# An antibody Fv against an Oscillospiraceae DNA-binding protein

Target, a DNA-binding protein from Oscillospiraceae (possibly one domain): MNSELVRKLREQYPNHIPLDVAAPLLGVSQRQLSKLIAAGREPFSLIGANIGIQQRYVRVYTERLIAYLNGELF

Starting Fv (H: heavy, L: light, each numbered sequentially; unprefixed residues are the target's): VH: EVQLQQPGPVLVKPGPSVKISCKASGFTFTGHTMHWVKQSHGKSLEWIGLVLPRFGAAYYNQQFKGKATLTVDTSSSTAYMDLNSLTSEDSAVYYCTRDNNKKDVFDVWGTGTTVTVSS VL: QIVLTQSPALMAASPGEKVTITCSVSSSIESEELHWYQQKSETSPKPWIYGGSKLESGVPVRFSGSGSGTSYSLTISSMEAEDAATYYCQQDKQLPETFGGGTKLEIK

Here is the predicted structure of the unmutated complex.
Amino acid sequence: MNSELVRKLREQYPNHIPLDVAAPLLGVSQRQLSKLIAAGREPFSLIGANIGIQQRYVRVYTERLIAYLNGELF
Amino acid sequence: EVQLQQPGPVLVKPGPSVKISCKASGFTFTGHTMHWVKQSHGKSLEWIGLVLPRFGAAYYNQQFKGKATLTVDTSSSTAYMDLNSLTSEDSAVYYCTRDNNKKDVFDVWGTGTTVTVSS
Amino acid sequence: QIVLTQSPALMAASPGEKVTITCSVSSSIESEELHWYQQKSETSPKPWIYGGSKLESGVPVRFSGSGSGTSYSLTISSMEAEDAATYYCQQDKQLPETFGGGTKLEIK
């Protein structure tokens, strides 16, 4: 993955990355990414988690996303 | 023009496996998720699963887990489905289809591959 | 998993008739999660109506989609011979994604 992109992602999103930024990097829609992470199976459960209680609310972790995009999580 | 090209009909014996290709052209392969759908004669469409355009991350319908394996080759813009342990129940038309990442609809369908598992 | 039940399974209509095809969903979904496909003999399905009511490019304006929650419809205001096909609804709210059983529409 482009090192300048990695630097920008870490600066702007030090902990979690919004779905509208994460989804295009993975080649999915925001709704599809949310469904995949919430389903709780690897590798999607390594990139993020559903932290919602009554309704689905998905969080994508920046360093886990970067590791996936570098081929390092599977 | 946006296209998904699949091989023509295949006739196979029970037991071995078959690998069906889905060659994408006319769009950025890494920008979209590829899905696979089975259509049995006289039956509805069944969703097999999806694969992300990189690193082979896939999610399977439980009914096809262990039966189908979905992969991608980004360098050739090609998705693959491998069907193992073939039985007559696997005889169907198999489609690859692109999930449009803005509309969330299957907007491009492959040409379809008819698999016939002979007795 | 979410089950889609289409009604009727088979119907015929004369040119000019209004046609309504229904899709019953086993649990409530949002309209943007419900899509329709047209399939003619010997061809791949085509996207037809997406997000419950939005017409795909090239789809005649005589087609419309409506509904909410557990009940969705595809309507043809005035049947034409080229509309004879099988129509499938599909949901993408939940994995696994699922399709209805199809409605085969014939011209009288």

All structures and effects on binding here are a model's predictions, not measurements.

## CDR-L1 and CDR-H2

What do L:E32Q and L:E33Y do to the starting design?

Result: The variant is expected to be a weaker binder, so the parent stays. Both glutamates only graze R31, whereas L:Q32 makes a backbone hydrogen bond with it and L:Y33 packs against it. These gains do not explain the decline, though removing negative charge near an arginine might.

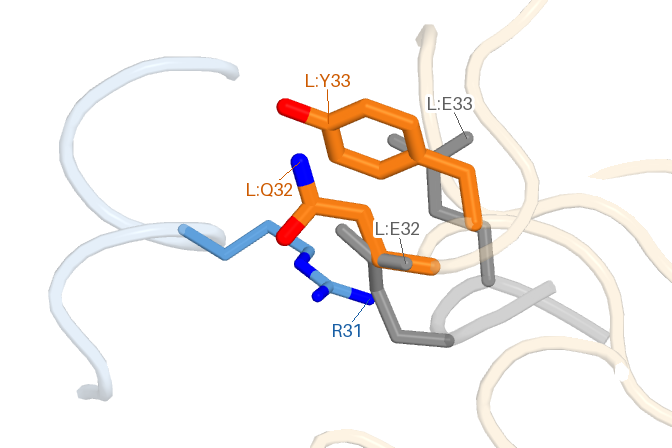
L:E33Y and L:E32Q beside R31, with old side chains gray, new ones orange and target residues blue. In every panel, a dashed line is a polar contact in that particular model; the description keeps to bonds found in a majority of the models.

How does the Fv respond to H:L52F with H:R54S?

Result: A much weaker binder is expected, and both swaps are dropped. In the parent, H:L52 rests on V28 and F44, and H:R54 makes a backbone hydrogen bond with Y68. The variant cannot be placed reliably; ring crowding or loss of the arginine could be responsible.

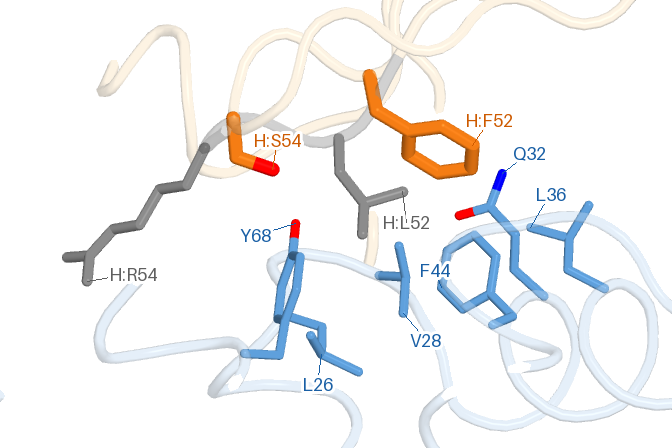
H:L52F and H:R54S with V28, F44 and Y68.

What follows from H:F55V and L:K93L?

Result: This variant is expected to be a stronger binder and becomes the parent. H:F55 lay against Y68, L69, G71 and F74; the smaller valine sits on L26 and Y68, and H:R54 now packs against G27. L:93 still only skirts K35 and R56, but losing its positive charge may ease repulsion. Either swap could contribute.

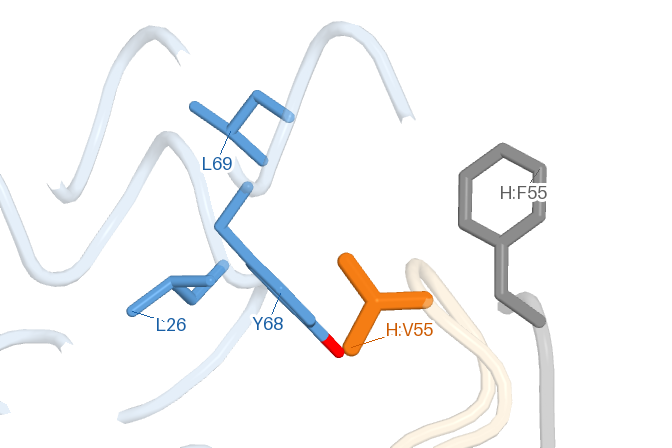
H:F55V near L26, Y68 and L69, with the old binder laid onto the new pose.

## The heavy-chain loops and their light-chain neighbors

What happens with H:T30Y and H:D104E?

Result: We expect a far weaker binder, so the parent is unchanged. H:30 hardly reaches G27 either way. The longer H:E104 keeps the salt bridge to R31 and adds a backbone hydrogen bond there, but loses the aspartate's hydrogen bond to S29. Length may matter as well as charge, although the contacts poorly explain so large a drop.

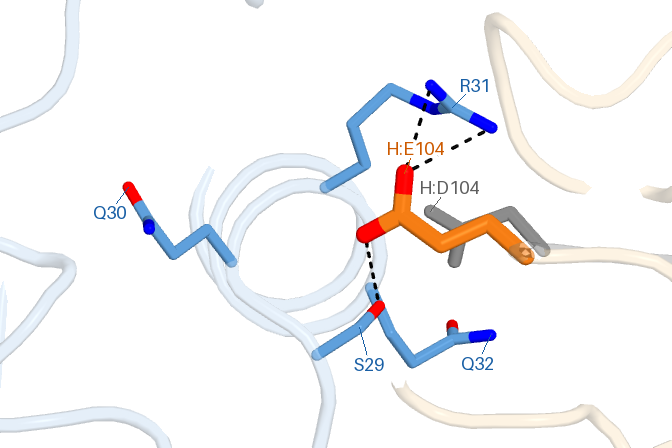
H:D104E beside S29 and R31.

What about H:L52I, H:A57P and L:E33A together?

Result: A stronger binder is expected, and all three swaps carry forward. H:I52 keeps V28 and F44 while releasing L36, and H:57 shifts from F44 to P43. H:V55 now reaches F44, and H:Y59 hydrogen-bonds to that residue's backbone. L:33 remains peripheral. Proline may steady CDR-H2 against this nonpolar patch, but no swap is isolated.

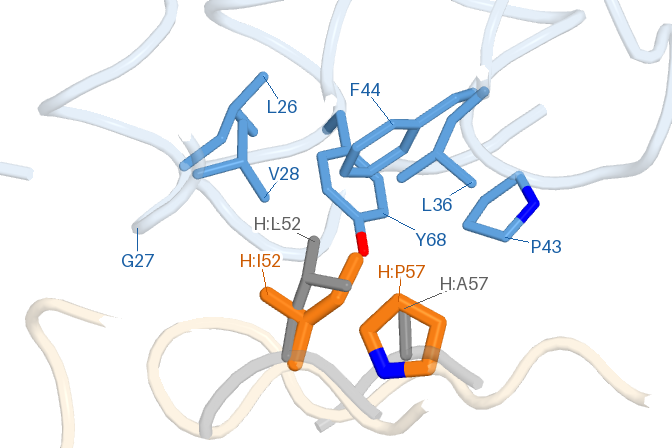
H:L52I and H:A57P with V28, L36, P43 and F44.

How do H:T30V, L:E32Y and L:A33K fare?

Result: The variant is expected to bind more weakly and is set aside. H:30 stays marginal, L:Y32 loses the glutamate's light touch on R31, and L:K33 brings a positive charge close to R56, which probably repels it. Hydrogen bonds from H:T33 to Q32 and from H:Y59 to F44 also disappear.

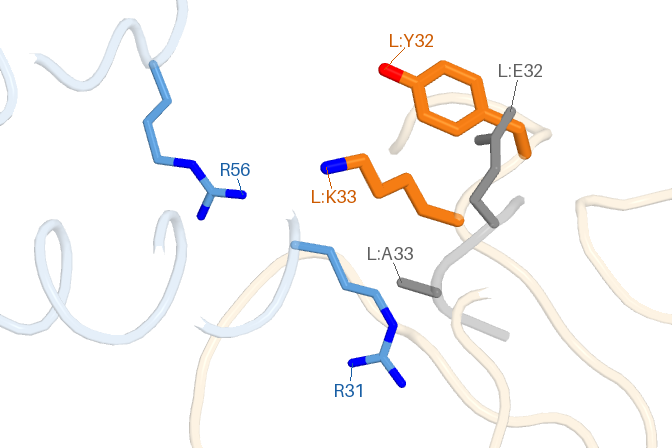
L:A33K and L:E32Y near R31 and R56.

What is the effect of H:N101Q, H:D104H and L:L95P?

Result: The parent stays, as this is expected to be a much weaker binder. No dependable pose emerges. The swaps alter H:N101 against S29, L:L95 against K35 and A39, and the aspartate that holds S29 and R31. Histidine cannot supply that negative charge, but the blame may be shared.

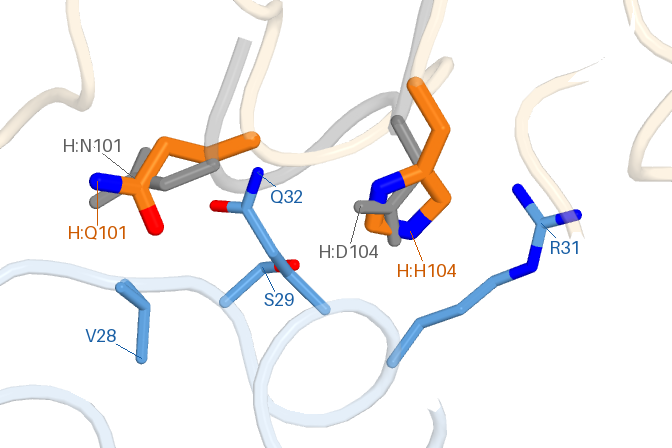
H:D104H and H:N101Q with S29 and R31.

What comes of H:T30G with H:I52W?

Result: Expected binding is far weaker, and neither swap is kept. The model finds no convincing placement. H:T30 only brushed G27, while H:I52 packed on V28 and F44, so an oversized tryptophan is the likelier cause, though glycine could also loosen CDR-H1.

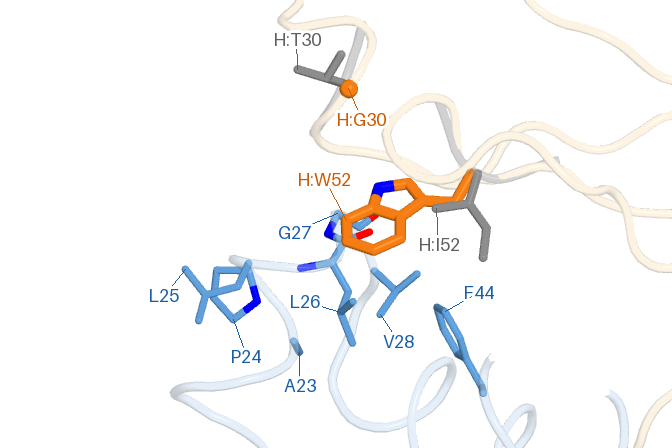
H:I52W and H:T30G near G27, V28 and F44, with the variant laid onto the parent's pose.

## CDR-L3 and the heavy-chain contacts

What do H:H32D and L:Q94E change?

Result: The pair is expected to give a stronger binder, which becomes the parent. H:32 still just grazes G27, and L:E94 lies loosely near R56 as well as K35, where its charge may help at a distance. Elsewhere, H:N101 gains packing on V28 and a hydrogen bond to the G27 backbone, and H:Y59 packs on F44. The benefit may be indirect.

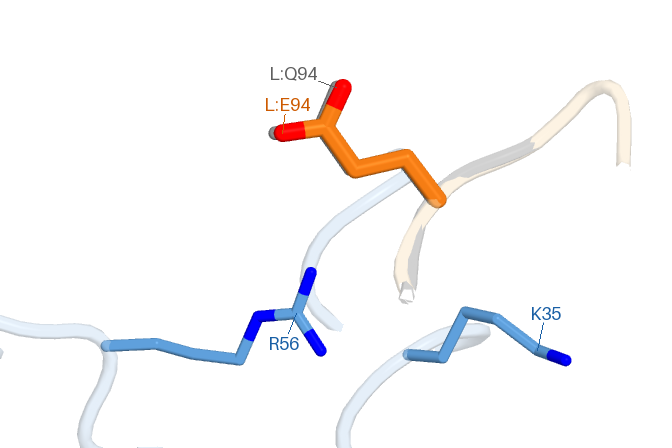
L:Q94E near K35 and R56.

How does H:I52V with L:L93F compare?

Result: It is expected to be a much weaker binder and is discarded. Valine, one carbon shorter, keeps V28 but no longer reaches F44, and H:Y59 loses E42 and P43. L:F93 retains the leucine's backbone hydrogen bond with R56. Underfilling at H:52 is a plausible cause, though the phenylalanine may contribute.

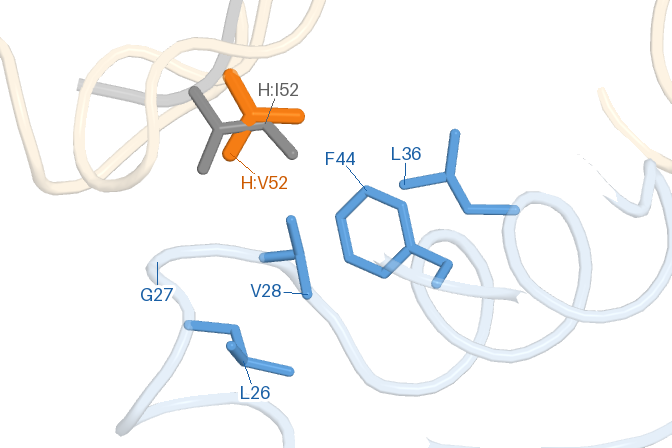
H:I52V with V28, L36 and F44.

What happens on making H:D104N and L:L95Q?

Result: A far weaker binder is expected, leaving the parent in place. Neutral H:N104 keeps the S29 hydrogen bond but forfeits the R31 salt bridge. L:Q95 trades leucine's packing on K35, L36 and A39 for a hydrogen bond to R41, probably a poor exchange on a largely nonpolar surface.

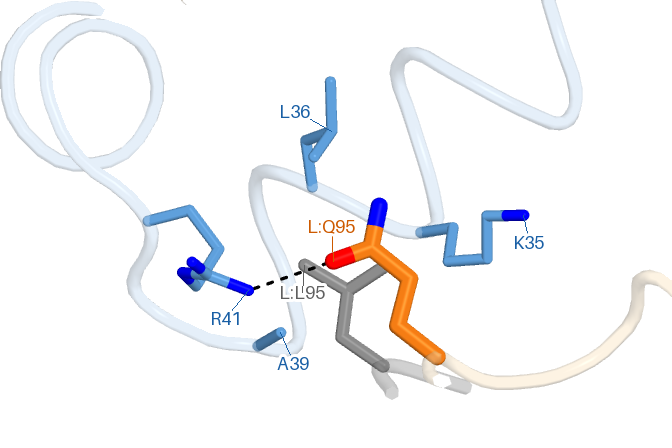
L:L95Q with K35, L36, A39 and R41.

And H:R54S, L:D92M and L:L93F?

Result: These swaps are also dropped, with much weaker binding expected. The variant's position on the target is uncertain. In the parent, H:R54 hydrogen-bonds to the P24 backbone and lies along L26 and G27, L:D92 pairs with R31, and L:L93 makes its backbone bond with R56. Serine probably lacks the reach, and methionine lacks the charge.

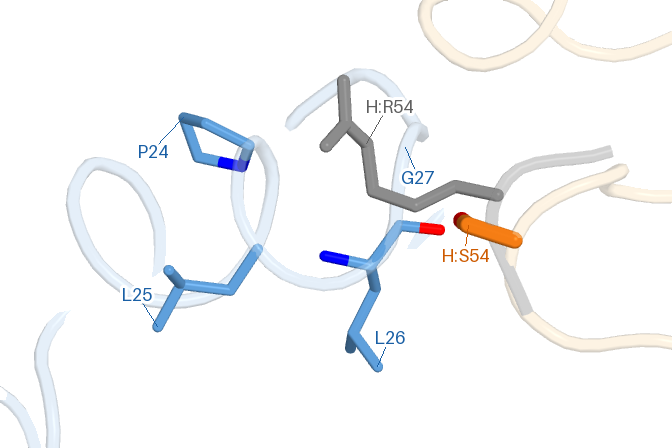
H:R54S near P24, L26 and G27, with the variant laid onto the parent's pose.

What do H:T33K and L:L95V do?

Result: Expect a far weaker binder; the parent is retained. H:K33 still packs on V28 and Q32 but loses threonine's hydrogen bond to Q32, and H:D99 loses its own. The shorter L:V95 keeps K35 and A39 but misses L36. Either disruption could matter.

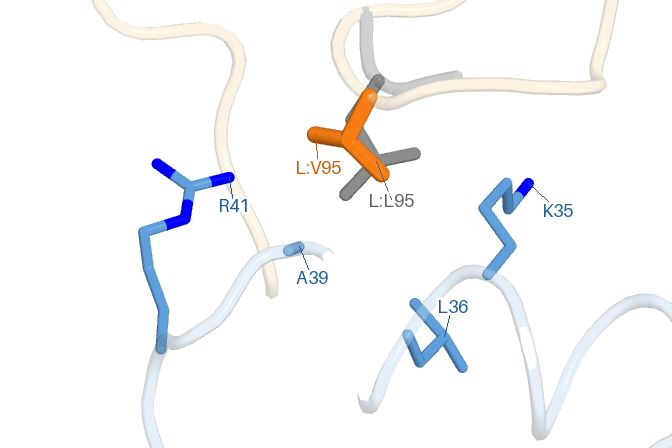
L:L95V with K35, L36 and A39.

How do L:L93I and L:L95I perform?

Result: The variant is expected to be about as strong a binder as the parent, which stays. L:I93 preserves the backbone bond with R56, and L:I95 still covers K35, L36 and A39, suggesting that a similar nonpolar volume suffices. H:L50 gains contact with L36, while H:Y59 loses its hydrogen bond to the R41 backbone.

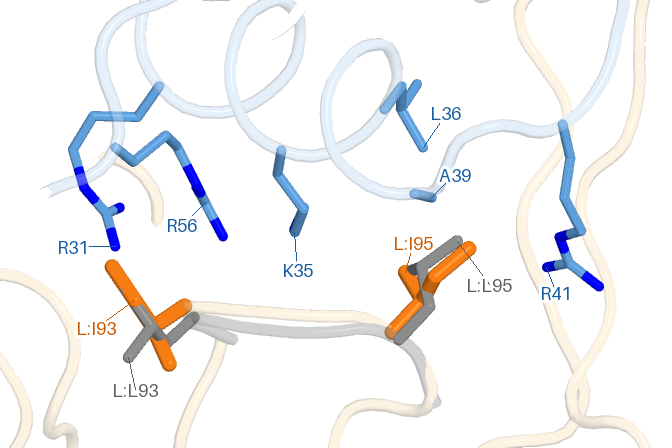
L:L95I and L:L93I with K35, L36, A39 and R56.

What if L:L93I comes with L:E94P?

Result: This is expected to be a much weaker binder, so it is not adopted. L:I93 loses the R56 bond and packs on R31 and K35 instead, while L:P94 gives up the glutamate's faint contacts. H:Y59 loses its hydrogen bonds to the R41 and F44 backbone. Since L:I93 was tolerated in the previous variant, suspicion falls on proline, which removes a charge and may bend the loop.

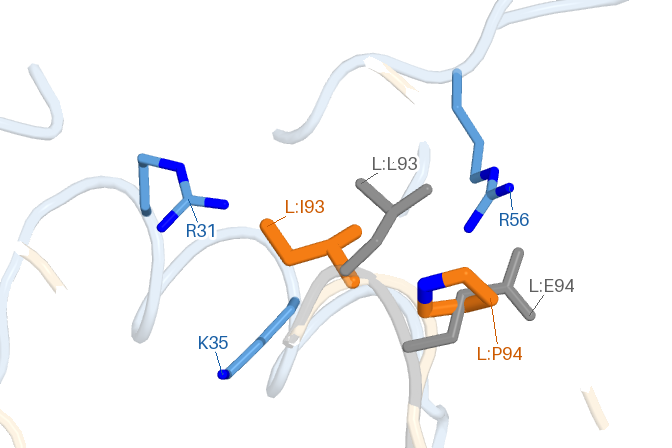
L:L93I and L:E94P near R31, K35 and R56.

## The whole interface

The best design combines H:H32D, H:L52I, H:F55V, H:A57P, L:E33A, L:K93L and L:Q94E. It has a confidently modelled interface and is expected to be a far stronger binder than the start.

Final Fv: VH: EVQLQQPGPVLVKPGPSVKISCKASGFTFTGDTMHWVKQSHGKSLEWIGLVIPRVGPAYYNQQFKGKATLTVDTSSSTAYMDLNSLTSEDSAVYYCTRDNNKKDVFDVWGTGTTVTVSS VL: QIVLTQSPALMAASPGEKVTITCSVSSSIESEALHWYQQKSETSPKPWIYGGSKLESGVPVRFSGSGSGTSYSLTISSMEAEDAATYYCQQDLELPETFGGGTKLEIK

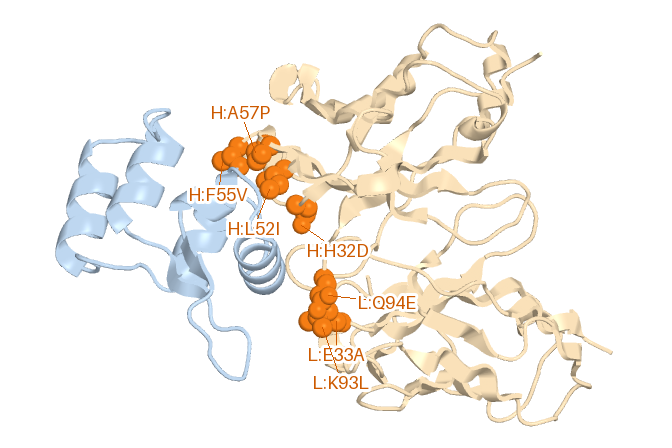
The final complex, target pale blue and binder pale orange, with side chains that differ from the start as orange spheres.

## What this target wants

Swaps were always made in groups, so preferences at single positions are inferences.

The predictions favor medium-sized nonpolar side chains on the hydrophobic surface: isoleucine at H:52 for V28 and F44, valine at H:55 for L26 and Y68, proline at H:57 for P43, and leucine or isoleucine at L:95 for K35, L36 and A39. H:Y59 adds a ring spanning L36 and R41 through F44.

They also favor acids facing the basic residues, with H:D104 and L:D92 at R31, L:E97 at K35, and perhaps L:E94 nearby. Hydrogen bonds complete the fit: H:T33 and H:D99 to Q32, H:D104 to S29, and H:N101 and H:R54 to the target's backbone.

The predictions argue against aromatics or valine at H:52, serine at H:54, replacing H:D104 even with glutamate, and short or polar side chains at L:95. Proline at L:94 or L:95, lysine at H:33 and added positive charge near R56 also look best avoided.